# An antibody Fv against a Proteinivorax anti-sigma factor antagonist

The Fv covers a mostly helical face of the anti-sigma factor antagonist from Proteinivorax. Its light chain (LC) lies across a glycine-rich helix and the helices flanking it, while its heavy chain (HC) meets the end of that helix and nearby acidic loops. All structures and binding effects here are computed, and none has been tested experimentally.

Target: MNIKFIYENNCIIAVVDGELDHHTGGKVREKLKKEIEKDLASNLIIDCEKLKFMDSSGLGVILGRYKELSAKDCNLILSGLRPNIKKVINLSGVDKIIKCYPDLNSAKSAVKEEY

Starting design: VH: EVQLQQSGPELVQPGASVKISCKTSGYRFTSFATHWVKQSHGKSLEWIGGIKGRSGKTSYKQSFKDKATLTVDKSSSTAYMELNSLTSEDSAVYYCATNNANYWGQGTLVTVSA VL: DILLTQSPAILSVSPGERVSFSCRASQSVFQLLHWFQQRINGSPRLLIEYGEYLASGIPSRFSGSGSGTDFTLTINSVESEDIADYYCQQLLSDPPTFGSGTKLEIK

Modelled complex:
């Protein structure tokens, strides 16, 4: 429902608070797409610590942004998945496509070392 | 205004090679990949491959891996596709497009005469 | 490769009618599916991106729905300029694949 953007070094950090589903997906998609199109960083970290629910529609939003970033030689990373969200990510196999880290600091450290 | 301007039609003999250009304007070339698509007469669209504008990294459909070579010239915002060892099966219209599919070239007709 | 099956191959309708195009994927593509229009002698034109989002400049009579394996493109009230071939494309995995297309004819 609510997204906040923080710019640090070569990262855009999108802090998502609420639910990511069929009802909210359109707005989340547009806000992420707009920030990606600015070309201000090579890494997008979606901070999911406050993400309460996600369904298959939400997975589509995330995967679409992953494809978009990949075409730009850029990366998408998830951090702070709650257990219920992590289960959705794992059952769908999306964790094999998109790197996930336990928290934001872990994600930032990984970006600094690899990217 | 975004444009992808492709080179003109080609009439060639079997065994020859052709190089199709796709000159782009109106967007940041390095922010997109360029995709190439084949359409044989009366048939569907077939993805050939893509090339990232920033890195020049390529990916190809397996069946085109030995047929097509994709390159970019960042200084002129131009993508290229070279098709080698042409046969009548290569006769088609070839399109370039942005990876998000919002923008397409006008197509290049390649005719391989028997 | 992910196979996209479009049905029917040909739709023949009168102006003003509602028409729907079907695209079925051989495995889930989530919402990573686009719809294109191609008029005779024209380039493909993006209509719907990511299953349901209307592309810039596309009339609101076009809409898309579905996720997973079953997708639908709908024209609420067909106009004569809608005579074209319509294709779906999946972008989940390489190679991005296209359906075989559906031709729209106006009676």
């Amino acid at each position: 429902m609510n997204i906040k953007f923080i710019y640090e070094n070569n990262c855009i950090i999108a802090v998502v608070d609420g639910e990511l589903d069929h009802h909210t997906g359109g707005k989340v998609r547009e806000k992420l797409k707009k920030e990606i199109e600015k070309d201000l960083a090579s890494n997008l970290i979606i901070d999911c610590e406050k993400l309460k629910f996600m369904d298959s529609s939400g997975l589509g939003v995330i995967l679409g942004r992953y494809k978009e970033l990949s075409a730009k030689d850029c990366n998408l990373i998830l951090s702070g998945l709650r257990p219920n969200i992590k289960k959705v990510i794992n059952l769908s196999g999306v964790d094999k496509i998109i790197k996930c880290y336990p928290d934001l600091n872990s994600a930032k450290s990984a970006v600094k070392e690899e990217y | 205004e975004v444009q992808l301007q492709q080179s003109g039609p080609e009439l060639v003999q079997p065994g020859a090679s052709v190089k199709i250009s796709c000159k782009t304007s109106g967007y940041r070339f390095t922010s997109f990949a360029t995709h190439w698509v084949k359409q044989s007469h009366g048939k569907s669209l077939e993805w050939i491959g893509g090339i990232k504008g920033r890195s020049g990294k390529t990916s190809y459909k397996q069946s085109f891996k030995d047929k097509a070579t994709l390159t970019v010239d960042k200084s002129s915002s131009t993508a290229y596709m070279e098709l080698n060892s042409l046969t009548s099966e290569d006769s088609a219209v070839y399109y370039c497009a942005t990876n998000n599919a919002n923008y397409w070239g006008q197509g290049t007709l390649v005719t391989v005469s028997a | 490769d992910i196979l996209l099956t479009q049905s029917p191959a040909i739709l023949s309708v009168s102006p003003g009618e509602r028409v729907s195009f079907s695209c079925r994927a051989s495995q889930s593509v989530f919402q990573l599916l686009h719809w294109f229009q191609q008029r005779i002698n024209g380039s493909p034109r993006l209509l719907i991106e990511y299953g349901e989002y209307l592309a810039s400049g596309i009339p609101s009579r076009f809409s898309g729905s579905g996720s997973g394996t079953d997708f639908t493109l709908t024209i609420n009230s067909v106009e004569s300029e809608d005579i074209a071939d319509y294709y779906c494309q999946q972008l989940l995995s390489d190679p991005p694949t296209f359906g075989s297309g559906t031709k729209l004819e106006i009676k």

Numbering is sequential along each chain, with no antibody scheme. Binder residues carry HC or LC, and unlabeled residues are the target's. Each variant is made from the best design so far, the working design.

## The central helix and its flanks

The first variant is LC Leu91Ser/Pro96Tyr. The leucine only grazes Lys67, and the proline has no steady contact. Judged against the starting design, the pair is predicted to improve binding. LC Ser91 makes a backbone hydrogen bond with Lys67 and LC Tyr96 packs against it, so the gain probably comes from enclosing that lysine better. Both substitutions are carried forward.

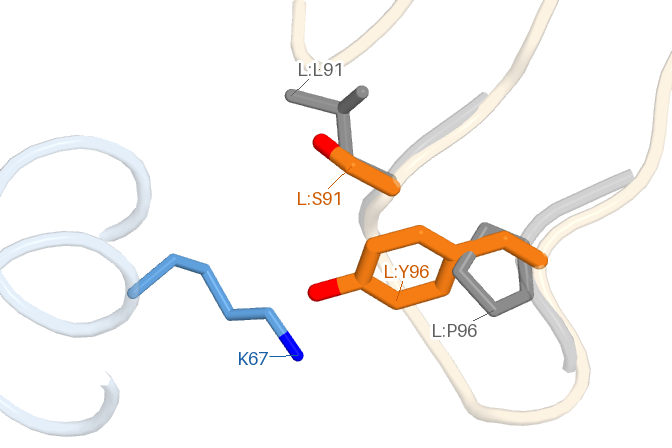
LC Leu91Ser/Pro96Tyr beside Lys67, with old side chains gray, new ones orange and target residues blue. Here and below, any dashes link polar atoms that lie close in one sampled model; the text counts only contacts that most of the models share.

LC Phe30Tyr/Tyr50Phe/Tyr53Arg changes three aromatics. LC Phe30 rests on Leu59, Leu63, Ser92 and Val94, LC Tyr50 on Gly64, and LC Tyr53 on Gly26 and Arg29. In this binder, the combination sharply reduces predicted binding. No reliable bound structure emerges, so I can only suggest that a hydroxyl suits the greasy patch poorly, or that the new arginine repels Arg29.

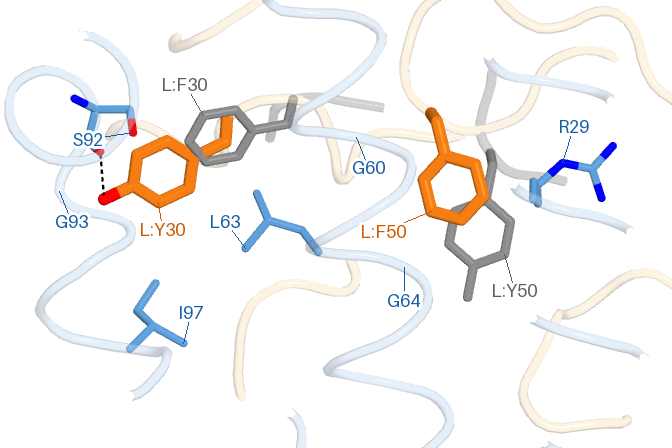
LC Phe30Tyr/Tyr50Phe with target Arg29, Leu63, Gly64 and Ser92.

Take HC Ala33Pro with LC Tyr50Leu/Leu92Arg. The alanine touches Ala71, the tyrosine covers Gly64, and the leucine has a backbone hydrogen bond with Lys67. Together the substitutions badly hurt modeled binding, and the Fv cannot be placed with confidence. Glycine leaves a flat spot on a helix that may favor a ring, though the proline or the added charge could also be responsible.

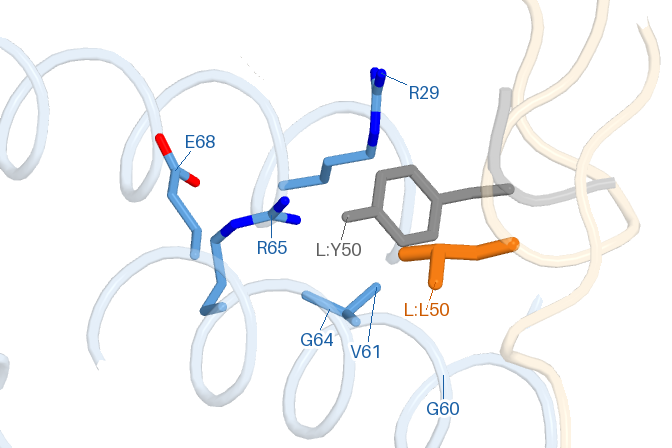
LC Tyr50Leu with target Gly60, Val61, Gly64 and Arg65.

In LC Leu32Arg/Glu49Met/Tyr53Trp, the outgoing leucine lies against Leu63 and Lys67, the framework glutamate forms a salt bridge with Arg29, and the tyrosine meets Gly26 and Arg29. Versus the working design, the prediction is much weaker. The new contacts are uncertain, but losing a salt bridge and putting a positive charge near Lys67 are both plausible costs.

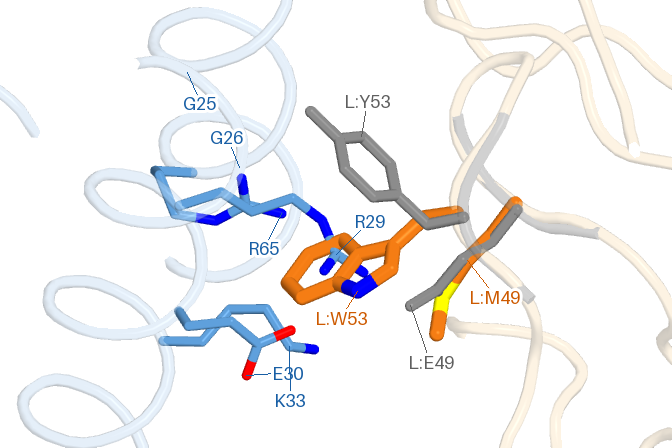
LC Glu49Met/Tyr53Trp laid onto the earlier pose, near target Gly26, Arg29 and Lys33.

HC Asn99Glu with LC Val29Ile replaces an asparagine that touches Ala71 and a valine with no steady contact. Judged against the working design, computed binding is greatly diminished. The glutamate still touches Ala71 and the isoleucine stays clear of the target, so the contacts do not explain the loss.

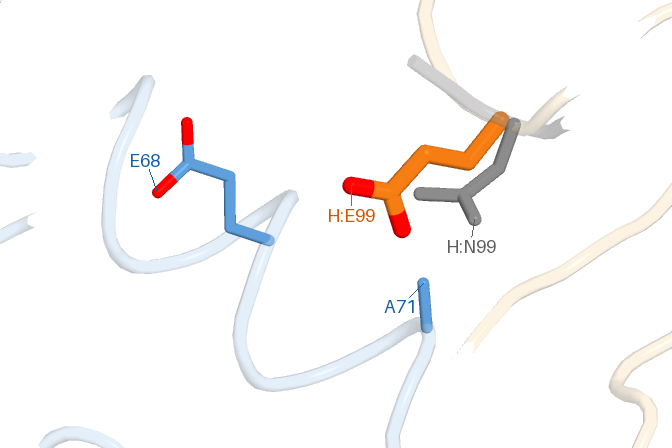
HC Asn99Glu beside target Glu68 and Ala71.

HC Thr58Ala with LC Leu32Phe changes a noncontacting threonine and the leucine on Leu63 and Lys67. In this binder, the pair strongly reduces predicted binding. The ring keeps the leucine's partners, but LC Phe30 loses Val94, and HC Lys52 loses a bond to Ser70 as new polar contacts form. The extra bulk may unsettle the fit.

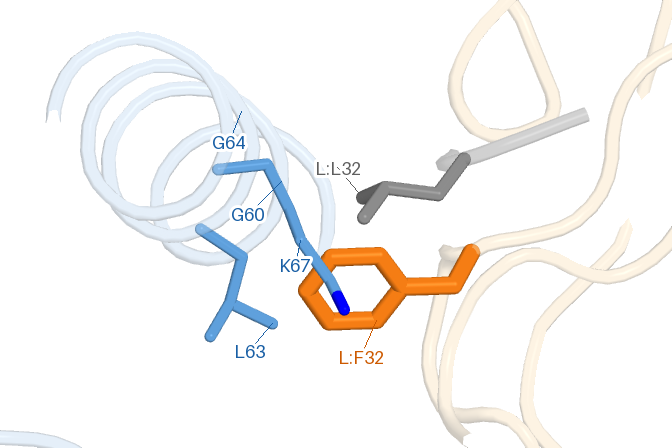
LC Leu32Phe against target Gly60, Leu63, Gly64 and Lys67.

## The helix end and the Asp73 loop

Consider HC Ala33Ser/Ser55Ile, where the alanine sits on Ala71 and the serine hydrogen bonds to Asp73 through both backbone and side chain. This is predicted to hurt binding severely. HC Ser33 hardly reaches Ala71, and HC Ile55 merely leans on Asp73. Offering a carboxylate hydrocarbon in place of hydrogen bonds is probably part of the cost.

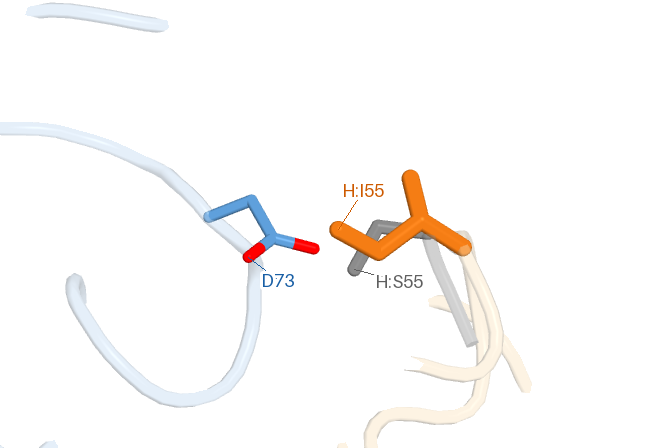
HC Ser55Ile beside target Asp73.

HC Phe32Trp with LC Leu92Tyr enlarges a ring that grazes Ala71 and the leucine whose backbone bonds to Lys67. Against the working design, modeled binding is far weaker. The tryptophan only brushes Ala71 and Lys72, while the tyrosine keeps the backbone bond and adds Ile97. Nothing in these contacts accounts for the drop.

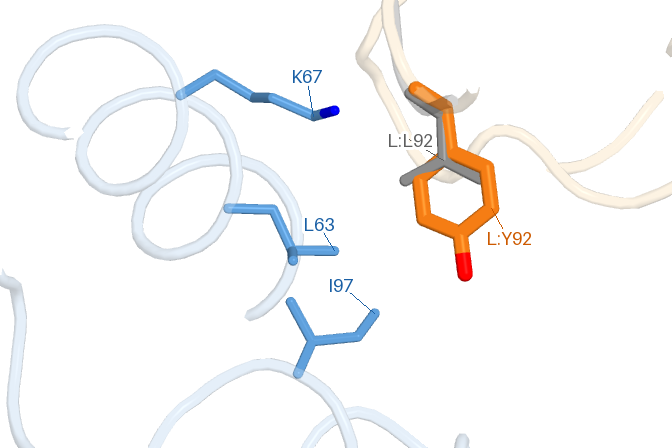
LC Leu92Tyr with target Leu63, Lys67 and Ile97.

HC Lys52Leu with LC Ser91Met replaces two polar residues. The lysine hydrogen bonds to Ser70 and lies against Asp73, and the serine has its backbone bond with Lys67. Judged against the working design, predicted binding is much diminished. The leucine settles on Ala71 and the methionine scarcely meets Lys67, so lost hydrogen bonds at either site could be the cause.

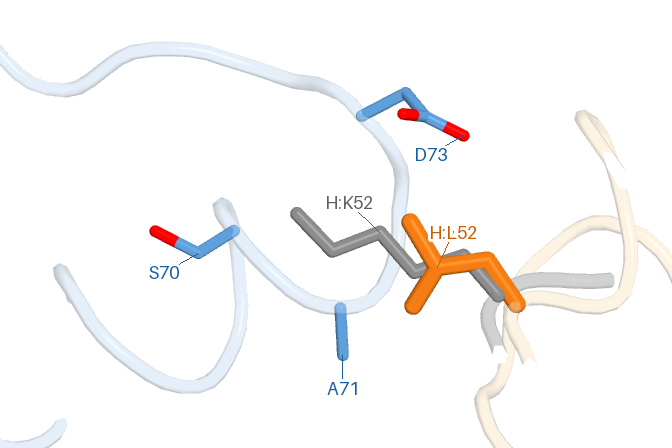
HC Lys52Leu with target Ser70, Ala71 and Asp73.

## The surface under LC CDR1 and CDR2

LC Tyr53Asn/Leu92Tyr removes the ring on Gly26 and Arg29 and again replaces the leucine bonded to Lys67. In this binder, the pair reduces computed binding. The Fv shifts, with LC Asn53 bonding to the Ser57 backbone and LC Tyr92 touching Ile97 without the Lys67 bond. Both variants with this tyrosine fare poorly, which casts suspicion on it without isolating it.

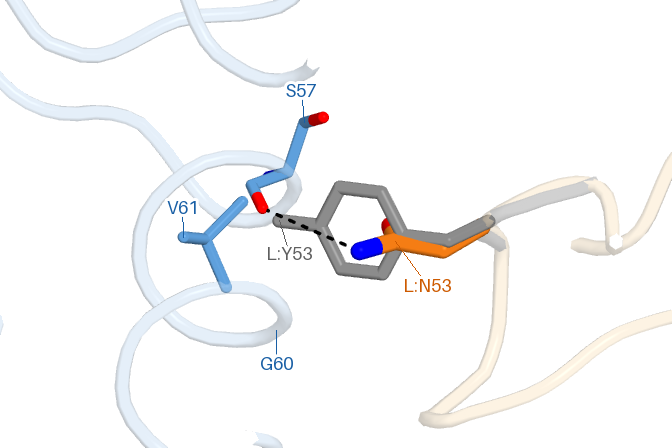
LC Tyr53Asn near target Ser57, Gly60 and Val61, with the old binder laid onto the new pose.

Now take LC Phe30Ile/Ser91Gln. The phenylalanine covers Leu59, Leu63, Ser92 and Val94, and the serine bonds to Lys67. Predicted binding is essentially unchanged, and the working design stays. Both new residues keep those contacts, suggesting that the patch does not require a ring. Elsewhere, a new salt bridge from HC Arg54 to Asp39 may offset lost hydrogen bonds.

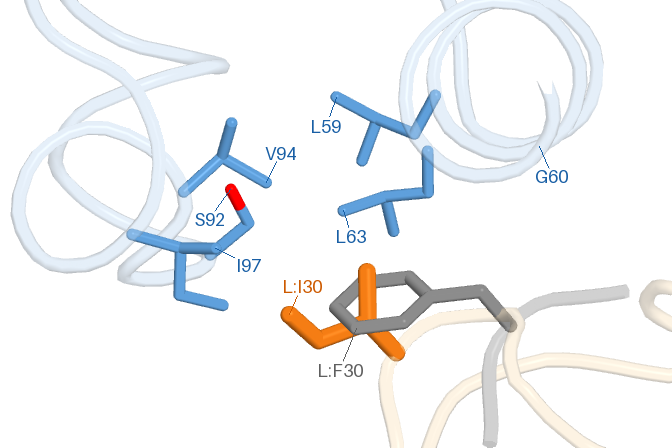
LC Phe30Ile among target Leu59, Leu63, Ser92 and Val94.

LC Glu49Arg/Ser91Asn reverses the charge paired with Arg29 and again changes the serine bonded to Lys67. Versus the working design, the prediction is weaker. The asparagine preserves the backbone bond, whereas LC Arg49 sits close to Arg29, making repulsion the likelier explanation.

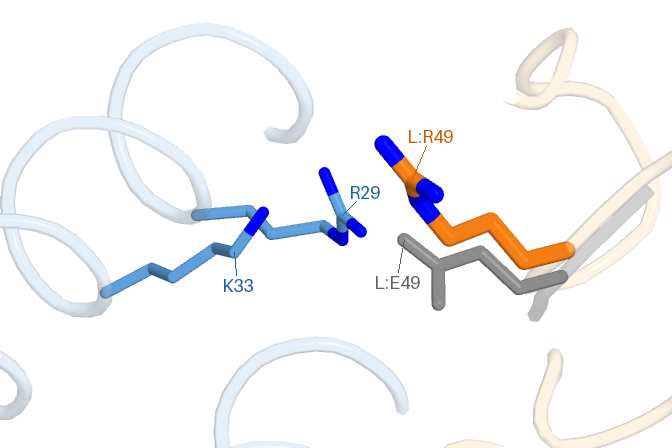
LC Glu49Arg near target Arg29 and Lys33.

LC Glu49Thr/Tyr50Met replaces that same partner of Arg29 along with the ring over Gly64. Judged against the working design, modeled binding falls steeply. The threonine hardly reaches Arg29, and the methionine lies on Gly60 and Gly64. New hydrogen bonds to Ser57 and Gly26 from other LC residues apparently cannot make up for the salt bridge, the ring or both.

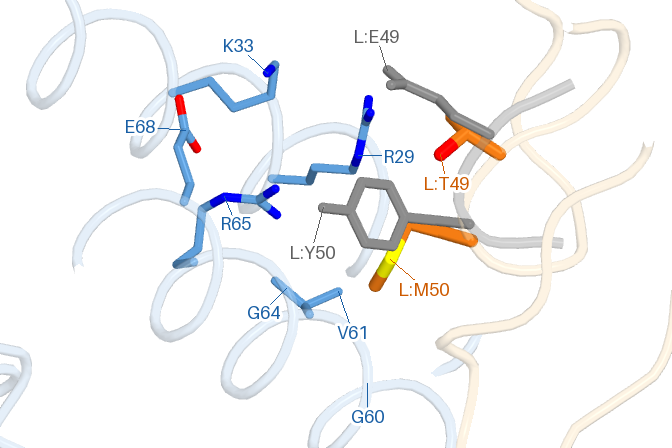
LC Glu49Thr/Tyr50Met with target Arg29, Gly60 and Gly64.

HC Asn102Glu comes with LC Glu52Val/Tyr53Asn. Of the old residues, only the tyrosine has steady contacts, with Gly26 and Arg29. In this binder, the set boosts predicted binding, and all three substitutions are kept. LC Val52 packs against Ser56 and Ser57, and LC Asn53 hydrogen bonds to both backbone and side chain of Ser57. HC Glu102 only brushes Arg29, while HC Lys52 gains a salt bridge with Asp73. The same asparagine was in a losing variant earlier, so its value may depend on its company, perhaps the adjacent valine.

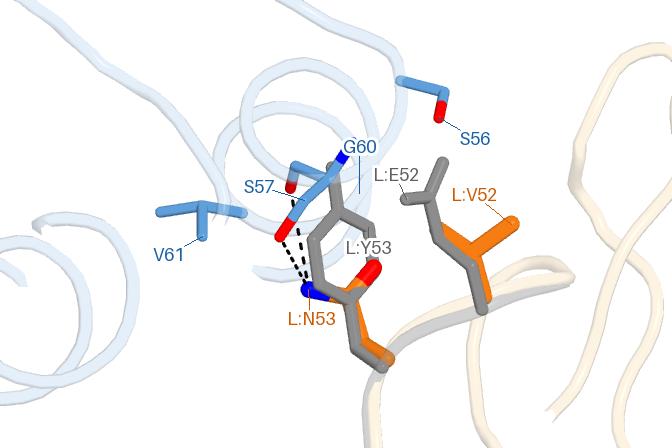
LC Glu52Val/Tyr53Asn at target Ser56 and Ser57, with the old binder laid onto the new pose.

## The charged rim and the Ile97 patch

Consider HC Arg54Pro with LC Glu49Gln/Asn53Leu. The arginine pairs with Asp39 and both touches Lys72 and bonds to its backbone, the glutamate pairs with Arg29, and the asparagine bonds to Ser57. The variant is expected to hurt binding greatly. It yields no trustworthy pose, but these replacements cannot make the same salt bridges or the side-chain bonds to Ser57, which probably matters.

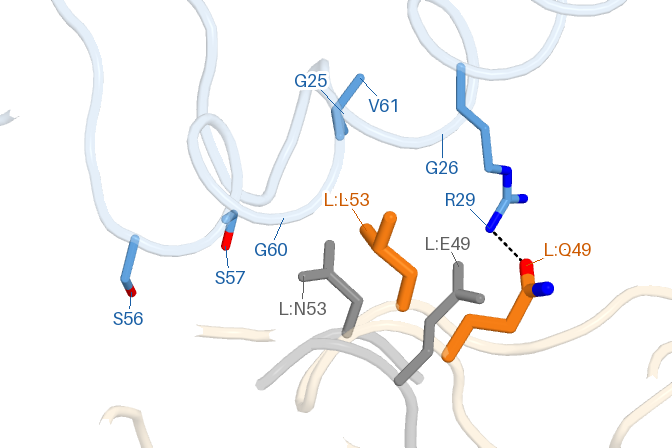
LC Glu49Gln/Asn53Leu with target Arg29, Ser56 and Ser57.

HC Ser31Asp with LC Phe30Ile changes a serine that now grazes Glu68 and Lys72, and a ring that now rests on Gly93, Lys96 and Ile97. Against the working design, computed binding is stronger, and both are carried forward. HC Asp31 forms a salt bridge with Lys72, although it also approaches the like-charged Asp39. LC Ile30 fits against Ser92, Gly93, Val94 and Ile97. Either the charge pair or the branched side chain's fit could supply the gain.

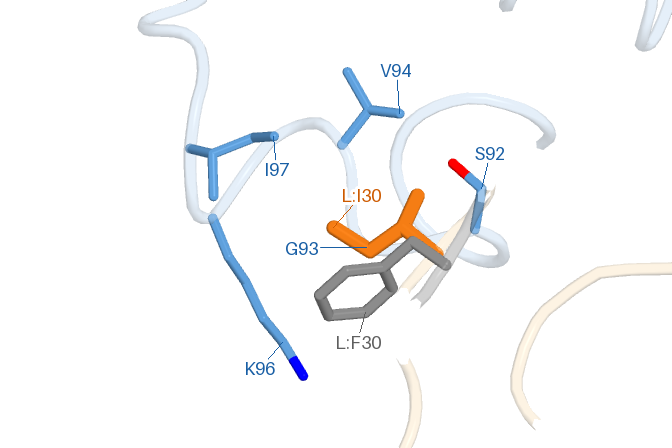
LC Phe30Ile among target Ser92, Gly93, Val94, Lys96 and Ile97.

LC Ile30Phe/Ser91Asn/Tyr96Gly replaces the isoleucine on that patch and two residues hydrogen bonded to Lys67. Judged against the working design, predicted binding is diminished. The phenylalanine misses Ser92 and Val94, the asparagine keeps its backbone bond, and the glycine loses Lys67. The changes at LC positions 30 and 96 therefore seem the likelier costs.

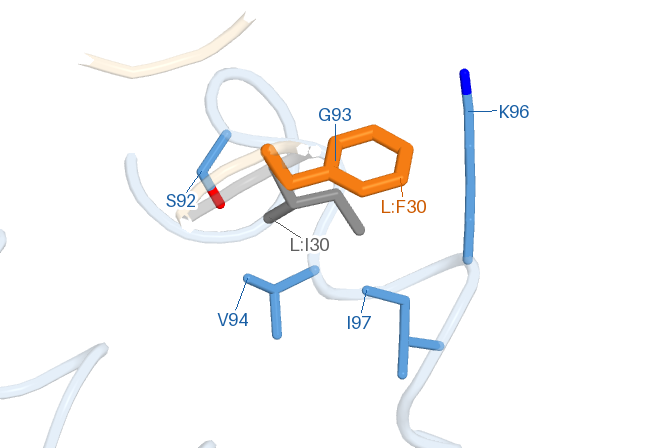
LC Ile30Phe with target Ser92, Gly93, Val94 and Ile97.

LC Ile30Tyr/Leu92Phe puts rings in place of the same isoleucine and a leucine that now rests on Ile97. In this binder, the pair reduces modeled binding. The phenylalanine retains Ile97, but the tyrosine touches only Ser92 and Gly93. Giving up the patch's hydrophobic side chains, Val94 and Ile97, at that position may be the reason.

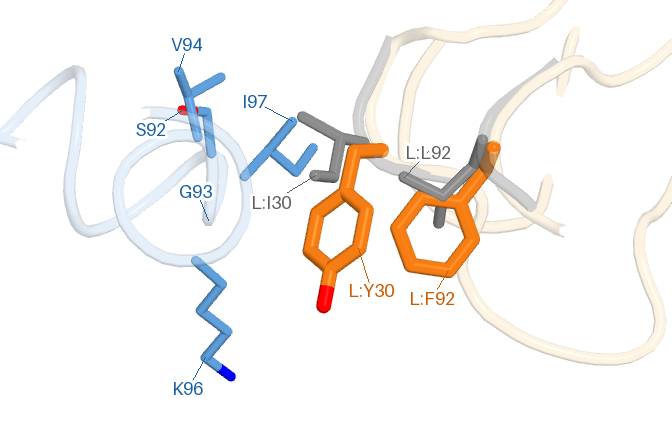
LC Ile30Tyr/Leu92Phe with target Ser92, Gly93, Val94 and Ile97.

## The whole interface

The best design carries HC Ser31Asp/Asn102Glu and LC Phe30Ile/Glu52Val/Tyr53Asn/Leu91Ser/Pro96Tyr. Its interface is modeled with confidence, and it is predicted to bind far better than the start.

Final design: VH: EVQLQQSGPELVQPGASVKISCKTSGYRFTDFATHWVKQSHGKSLEWIGGIKGRSGKTSYKQSFKDKATLTVDKSSSTAYMELNSLTSEDSAVYYCATNNAEYWGQGTLVTVSA VL: DILLTQSPAILSVSPGERVSFSCRASQSVIQLLHWFQQRINGSPRLLIEYGVNLASGIPSRFSGSGSGTDFTLTINSVESEDIADYYCQQSLSDPYTFGSGTKLEIK

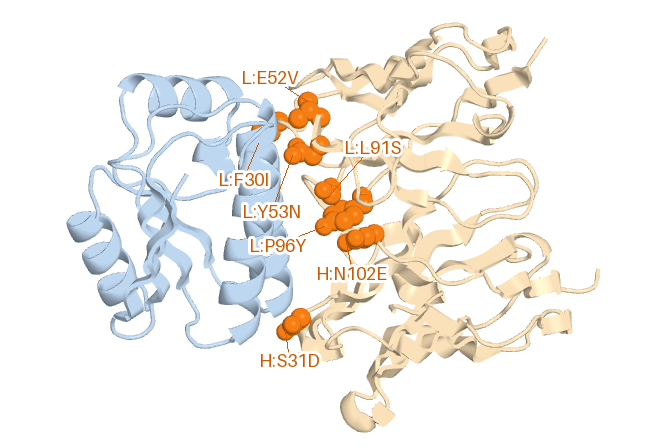
The final complex, with the target pale blue, the binder pale orange and side chains that differ from the start as orange spheres.

Because the substitutions came in groups, preferences at single positions remain inferences. Over the central helix, the predictions favor LC Leu32 on Leu63, LC Tyr50 across Gly60 and Gly64, and a grip on Lys67 from LC Tyr96 and a polar residue at LC position 91 that preserves the backbone bond. Around this they favor aliphatic LC Ile30 and LC Leu92 on the Ile97 patch, LC Val52 together with LC Asn53 at Ser57, and an acidic LC Glu49 opposite Arg29.

On the HC side they favor charged and polar partners: HC Arg28 and HC Arg54 for Asp39, HC Asp31 for Lys72, and HC Lys52, HC Ser55 and HC Lys57 for Asp73. They argue against hydrophobic replacements around Asp73, neutralizing or reversing LC Glu49, replacing LC Tyr50, and putting larger side chains at LC positions 32 and 92 or a tyrosine at LC position 30.